A phenylalanine lies in the middle of the site we are studying, on a strand of an extradiol dioxygenase from Gammaproteobacteria. Around it are other strand residues, many of them hydrophobic, and loops that carry glutamates. What would you put against such a surface?

The target sequence: MAICRVDTVSIPVSDQNQALQFYRDVLGFELIRDHAESQQTRWVQLVPKGAETTISLVKPFAGMEAGGIQGLVVQTYDIQSTHQELTGRGVALSEIITMMEGRFATFNDPDGNGWVLIESTGSMLA

The starting design, a helical minibinder of 65 residues: GPTLREIVREAFRKAMGDVEERRRRGLPVNLRVFIHLFLKNLPKETFRRYTLVEIFNDLGKVIAE

Predicted complex (target, then binder):
Amino acid sequence: MAICRVDTVSIPVSDQNQALQFYRDVLGFELIRDHAESQQTRWVQLVPKGAETTISLVKPFAGMEAGGIQGLVVQTYDIQSTHQELTGRGVALSEIITMMEGRFATFNDPDGNGWVLIESTGSMLA
Amino acid sequence: GPTLREIVREAFRKAMGDVEERRRRGLPVNLRVFIHLFLKNLPKETFRRYTLVEIFNDLGKVIAE
């Protein structure tokens, strides 16, 4: 069909090096691209391992603020294990919340962009 | 002004009302829908004062009530 996937989601950050350290080294996303076209234009793009939809760490465009996105959603197959691992790496996560037959927790990146981590049942991704 | 717990309790109440209305209309209801409705019902200034971690920790406590 026409549209096949979301290519990238822009995440507004104040410092691309700081953000890269968080997303790659702490969250474990794979770095796909880190290329500077100028001192003002740097392409920093990452993807969760094995996924297709990427994120791009960008200096804010007009109308954006670093840390201004809330409710970005990612999945894990094992939220208890992921929560323990990320907490051990220094991520401040909310408690794991159980409701509506699902489990989730939240965290913020260094600029305050907010993420919701939902436990996958496996059915949609398998 | 209201405390974070009061803000979260009100947003939860509104989100659950929206979930029940959607259920009554035969519309999809799942965890992602609830999360979206909950976030939608938070006053926008809440995100300037509090992290998602703080907000959702209070949500966990409100749900446990």

Every structure and binding outcome here is computed, not measured. Residues numbered up to 65 below are the binder's, and those from 70 upward are the target's.

Our phenylalanine is F104. At the start, the binder's second helix meets it with L31 and I35, and the fourth with F56 and L59. Nearby, the backbone of L52 hydrogen-bonds to T106 and N108. Each mutant is built on the incumbent, the best design so far, and compared with it.

## Positions 30 and 39

Would ordering N30->S + L39->M give us a better binder? Yes, a better one is predicted. L39 only grazed G71, whereas the longer, flexible methionine rests against both Q70 and G71. Position 30 brushes M100 either way, so methionine is the likelier contributor, though it is not tested alone. L59 loses contact with F104, but both replacements go forward.

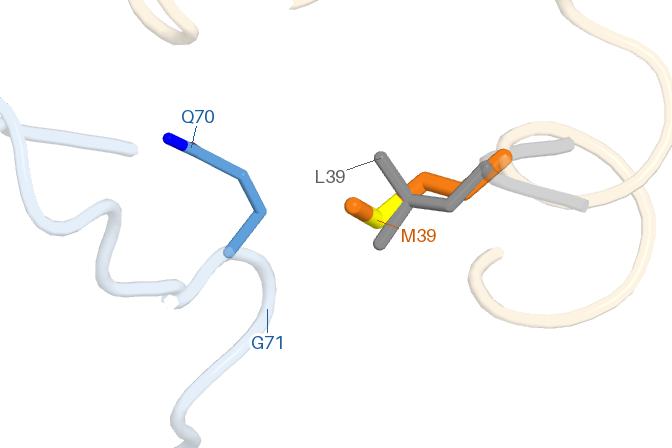
L39->M beside Q70 and G71, with the old side chain gray, the new one orange and the target's residues blue. Here and below, any dashes link polar atoms that lie close in one sampled model; the discussion ignores those that don't recur across predictions.

## Positions 32 and 52

Is binding worse or better with R32->Y + L52->N? Neither: the prediction is about the same, and the incumbent stays. Tyrosine settles against V73. Asparagine gives up leucine's packing with T106, G114 and W115 but hydrogen-bonds to Q70, so gains and losses may cancel.

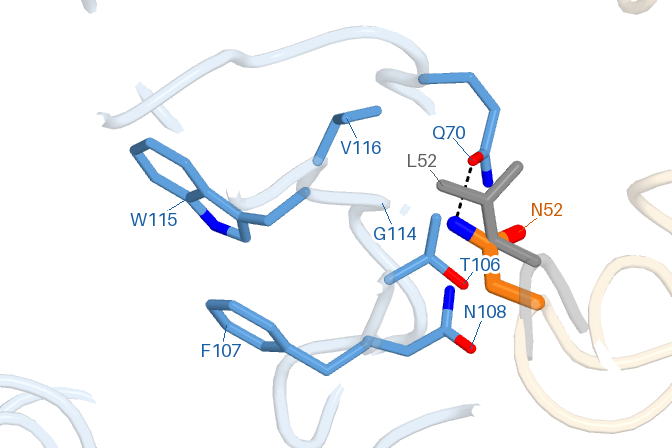
L52->N among the target's Q70, T106, N108 and W115.

## Positions 30, 35, 52 and 57

Frankly, is S30->P + I35->M + L52->Q + N57->H bad news? Yes, predicted binding suffers badly. I35, L52 and N57 all had partners on the target, but this mutant cannot be placed reliably, leaving no new contacts to explain the loss.

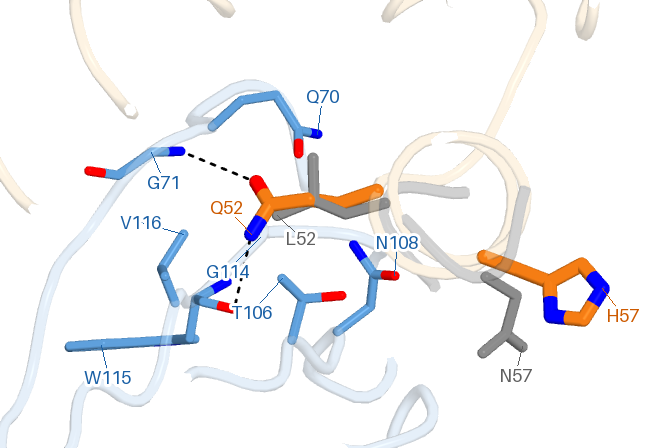
L52->Q + N57->H with the target's Q70, T106, N108 and W115.

## Positions 12, 31, 59 and 63

Would F12->W + L31->M + L59->K + I63->T improve on the incumbent? No, we expect a far worse binder. W12 reaches M99 and M31 adds R103 and I118, but positions 59 and 63 let go of I97 and M99. Polar side chains probably suit that greasy stretch poorly.

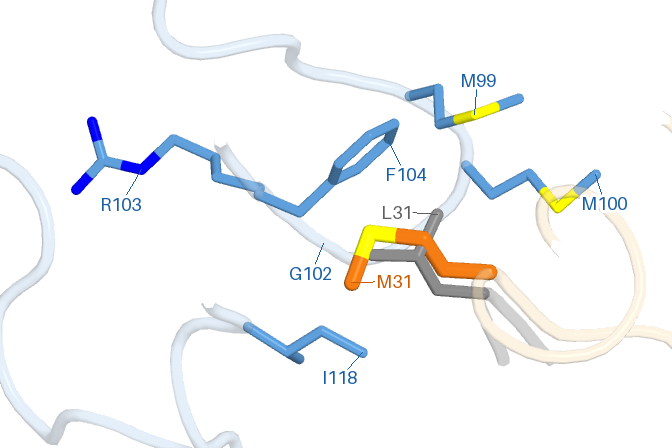
L31->M near the target's G102, R103, F104 and I118.

## Positions 32, 35 and 39

Is binding worse or better with R32->K + I35->L + M39->R? Far worse, as modelled. K32 leans on I118, but position 35 loses V116, and arginine only skims Q70 and G71, where methionine sat snugly. The second helix may fit less well overall.

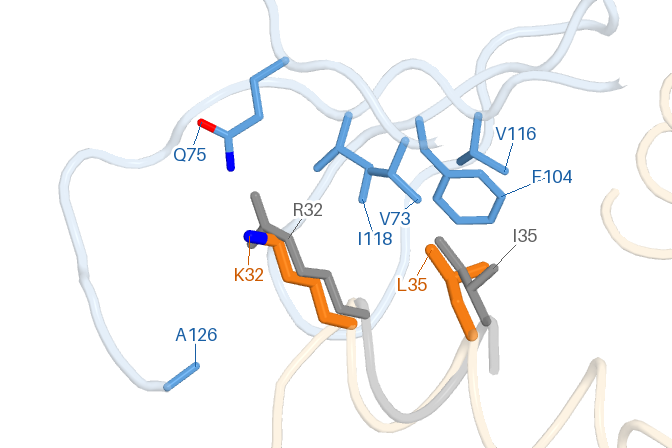
I35->L + R32->K facing the target's F104, V116 and I118.

## Positions 23 and 52

Does R23->K + L52->A spell trouble? Yes, computed binding falls steeply. Position 23 loses only a faint touch on M100. Alanine keeps the backbone hydrogen bonds to T106 and N108 but loses leucine's packing, which suggests those bonds alone are not enough.

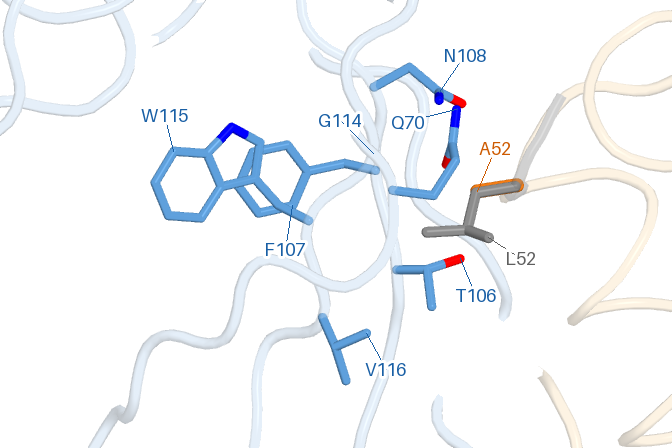
L52->A beside the target's T106, N108, G114 and W115.

## Positions 23 and 52 again

Would ordering R23->K + L52->F get us a better binder? No, a worse one is predicted. The ring keeps leucine's packing partners and adds Q70 and G71, yet the backbone bond to T106 goes, and neighbouring V53 loses F107 and N108. Perhaps the bulk shifts the helix. Since the previous mutant shares R23->K, we can say phenylalanine costs less here than alanine.

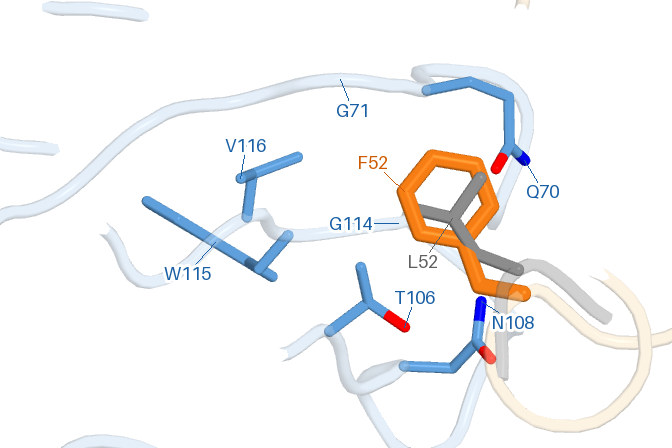
L52->F with the target's Q70, G71, T106 and W115.

## Positions 10, 16 and 60

Is binding worse or better with E10->R + M16->E + G60->A? Better, by prediction. Glycine hardly reached I97, while alanine's methyl group meets both E95 and I97. Alanine also generally steadies a helix. Neither R10 nor E16 makes lasting contact with the target, though they could act indirectly. All three join the incumbent.

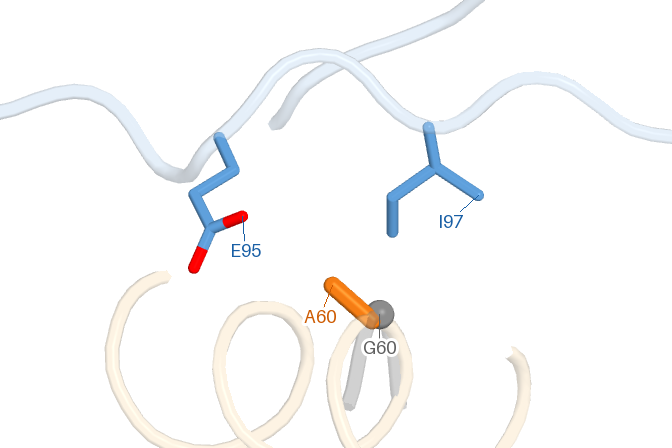
G60->A next to the target's E95 and I97.

## Positions 23, 53 and 60

Honestly, is R23->F + V53->F + A60->L bad news? Yes, modelled binding drops sharply. F53 picks up A92 but loses valine's contact with F107 and its backbone bond to N108, as though the ring cannot sit where valine did. L60 finds no partners beyond alanine's, and F23 finds none at all.

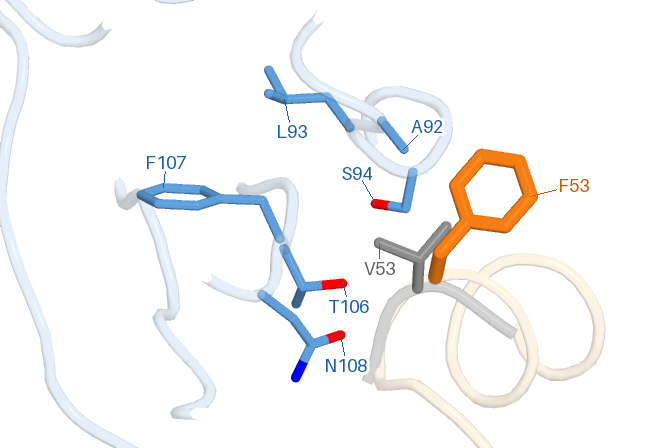
V53->F among the target's A92, L93, S94 and F107.

## Positions 12, 35, 47 and 52

Would F12->Y + I35->M + F47->A + L52->K be an upgrade? No, the predicted binder is far worse. Lysine hydrogen-bonds to Q70 but surrenders leucine's packing and its backbone bonds, including the one to N108 that asparagine kept. A47 loses Q70 and M35 loses I118, so despite Y12 reaching M99, there are several suspects.

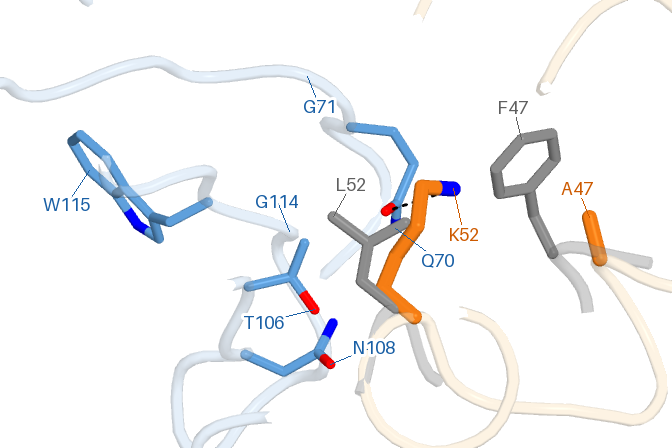
L52->K + F47->A near the target's Q70, T106 and N108.

## Positions 12, 32, 35 and 52

Is binding worse or better with F12->Y + R32->M + I35->V + L52->F? Much worse, as computed. F52 again spreads onto Q70 and G71 and loses the backbone bond to T106. The shorter V35 keeps F104 but drops V116 and I118. M32 gains V73 and Y12 changes little. We cannot apportion the blame.

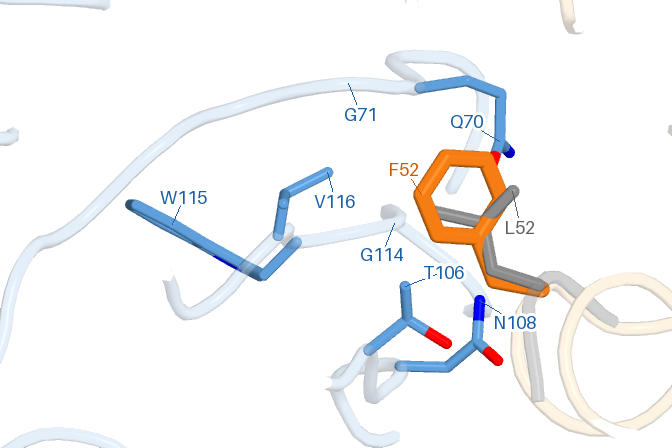
L52->F alongside the target's Q70, G71, T106 and N108.

## Positions 19 and 31

Is V19->W + L31->I bad news for binding? No, the predicted news is neutral. Tryptophan reaches E101, and isoleucine trades G102 for E101 and I118, while F34 loses M100. Notice that new contacts need not bring improvement. The incumbent stays.

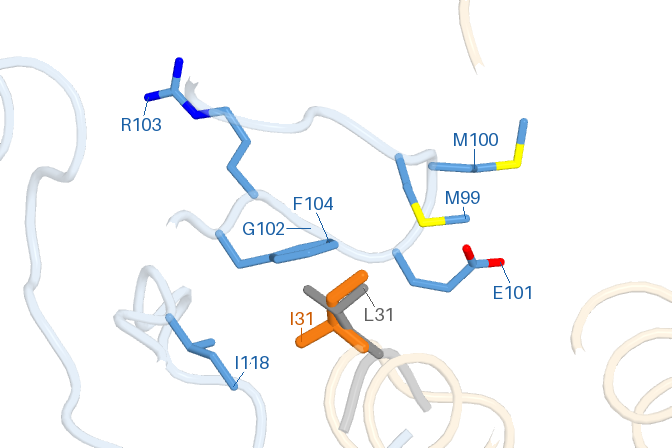
L31->I with the target's M99, E101, F104 and I118.

## Positions 19, 31, 35 and 64

Would ordering V19->L + L31->A + I35->V + A64->R give us a better binder? Yes, we expect a better one, and all four go forward. A31 still touches G102 and F104 and now makes a backbone-to-backbone hydrogen bond with E101, perhaps because a small side chain lets the chains approach. L19 also meets E101, and R23 forms a salt bridge to it. R64 pairs with the negatively charged E95, where alanine had no partner. V35 keeps F104 and V116 but loses I118. No single replacement can claim the gain.

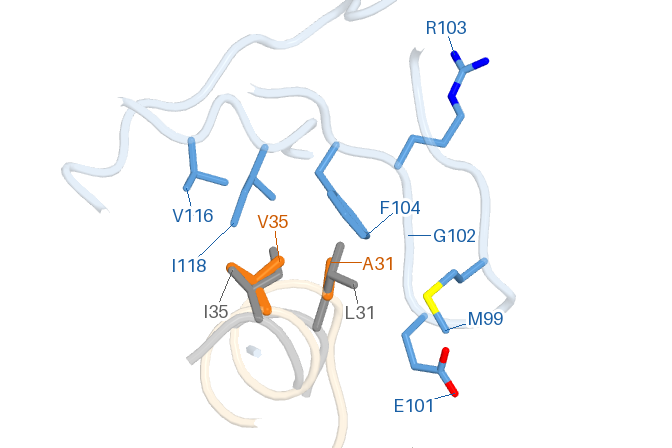
L31->A + I35->V facing the target's E101, G102, F104 and V116.

## Positions 19 and 35

Is binding worse or better with L19->Y + V35->L? Worse, in the prediction. Tyrosine adds M99 and hydrogen-bonds to E101, but A31's backbone bond to E101 disappears. Leucine trades F104 for I118. The larger side chains may be propping the surfaces apart.

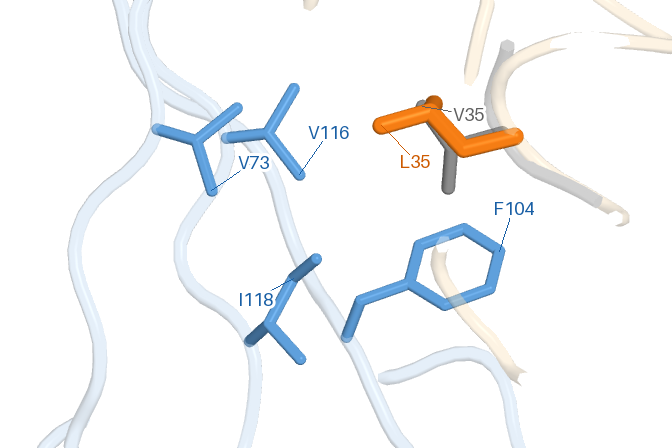
V35->L beside the target's F104, V116 and I118.

## Positions 39, 52, 57 and 60

Should M39->L + L52->W + N57->E + A60->R worry us? Yes, predicted binding suffers greatly. The old residues touched the target at G71, T106, E95 and I97, among others. With no trustworthy placement of the mutant, contacts cannot tell us the cause.

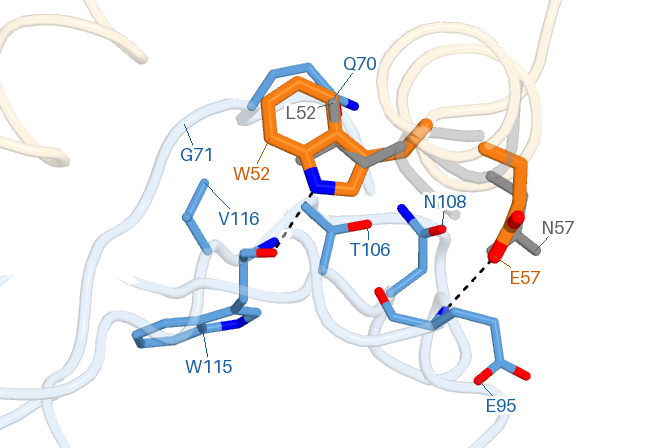
L52->W + N57->E with the target's E95, T106, N108 and W115.

## Positions 32, 47, 52 and 59

Would R32->Y + F47->Y + L52->Y + L59->A beat the incumbent? No, it is modelled as a far worse binder. Y52 adds hydrogen bonds to Q70 and G71, and Y32 gains V73. But V53 loses S94 and F107, Y47 leaves Q70, and A59 loses F104 and scarcely reaches I97. A well-connected residue may come at its neighbours' expense.

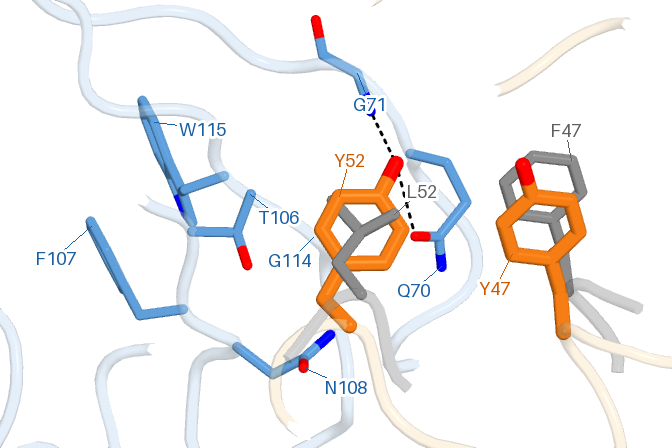
L52->Y + F47->Y near the target's Q70, G71, T106 and N108.

## Positions 32, 34, 56 and 57

Is binding worse or better with R32->M + F34->W + F56->Y + N57->E? Worse, as computed. Both aromatic replacements keep their partners and M32 adds V73, though A31 loses F104. E57 keeps asparagine's contacts but brings a negative charge close to E95, so repulsion is a plausible contributor.

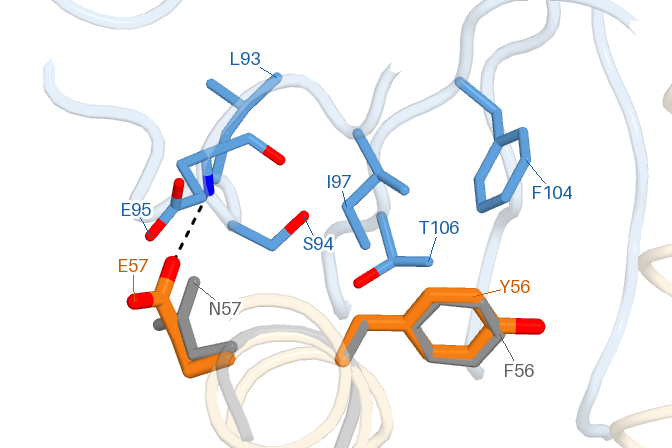
F56->Y + N57->E among the target's S94, E95, I97 and F104.

## Positions 29, 52, 53 and 56

Plainly put, is V29->A + L52->Y + V53->I + F56->Y bad news? Yes, expected binding falls a long way. Y52 again bonds to Q70 and G71 but loses the backbone bond to T106. I53 gains A92 while losing S94, F107 and N108, which suggests crowding at this end of the helix. A29 loosens from E101, and Y56 keeps its partners.

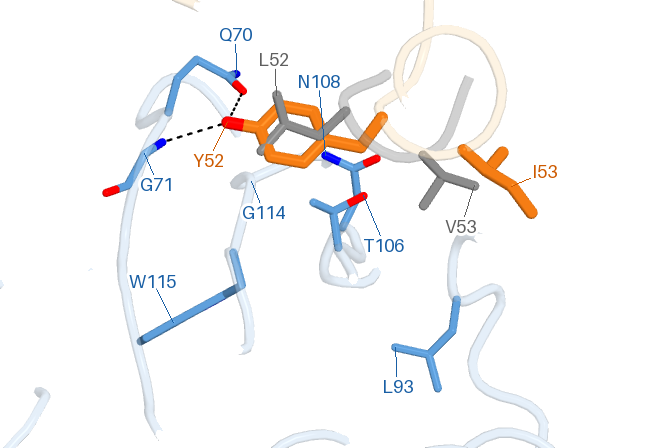
L52->Y + V53->I beside the target's Q70, L93, T106 and N108.

## What the target wants

The best design carries E10->R + M16->E + V19->L + N30->S + L31->A + I35->V + L39->M + G60->A + A64->R. It is predicted to bind far better than the start, with a confidently modelled interface.

Its sequence: GPTLREIVRRAFRKAEGDLEERRRRGLPVSARVFVHLFMKNLPKETFRRYTLVEIFNDLAKVIRE

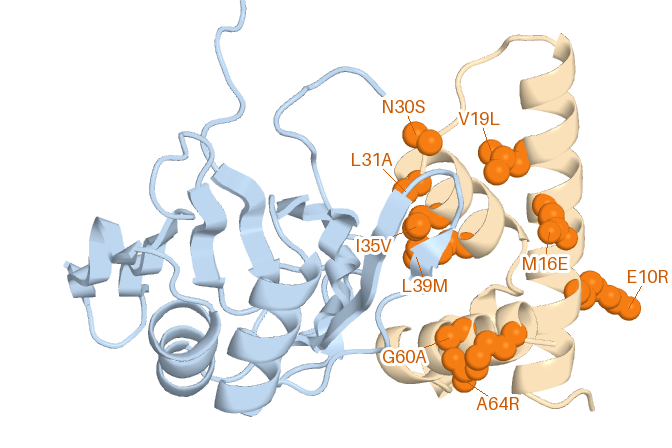
The final complex, with the target pale blue, the binder pale orange and side chains that differ from the start as orange spheres.

So what would you build? The predictions favor a hydrophobic cover over the target's I97, M99, F104 and V116: phenylalanines at 34 and 56, aliphatic residues at 59 and 63, and compact ones at 31, 35 and 60. At the edges they favor methionine at 39 against G71, phenylalanine at 47 against Q70, leucine at 19 against E101, and arginines at 23 and 64 opposite E101 and E95. These preferences come from combined replacements, so treat each as an inference.

At the start of the fourth helix, they favor leucine at 52 and valine at 53, which fit against the target while their backbones bond to N108. Asparagine at 52 holds level in one mutant, but every mutant with alanine, glutamine, lysine or an aromatic ring there falls behind. The predictions also lean against enlarging 53, placing polar residues at 59 and 63, and putting an acid at 57 beside the target's E95.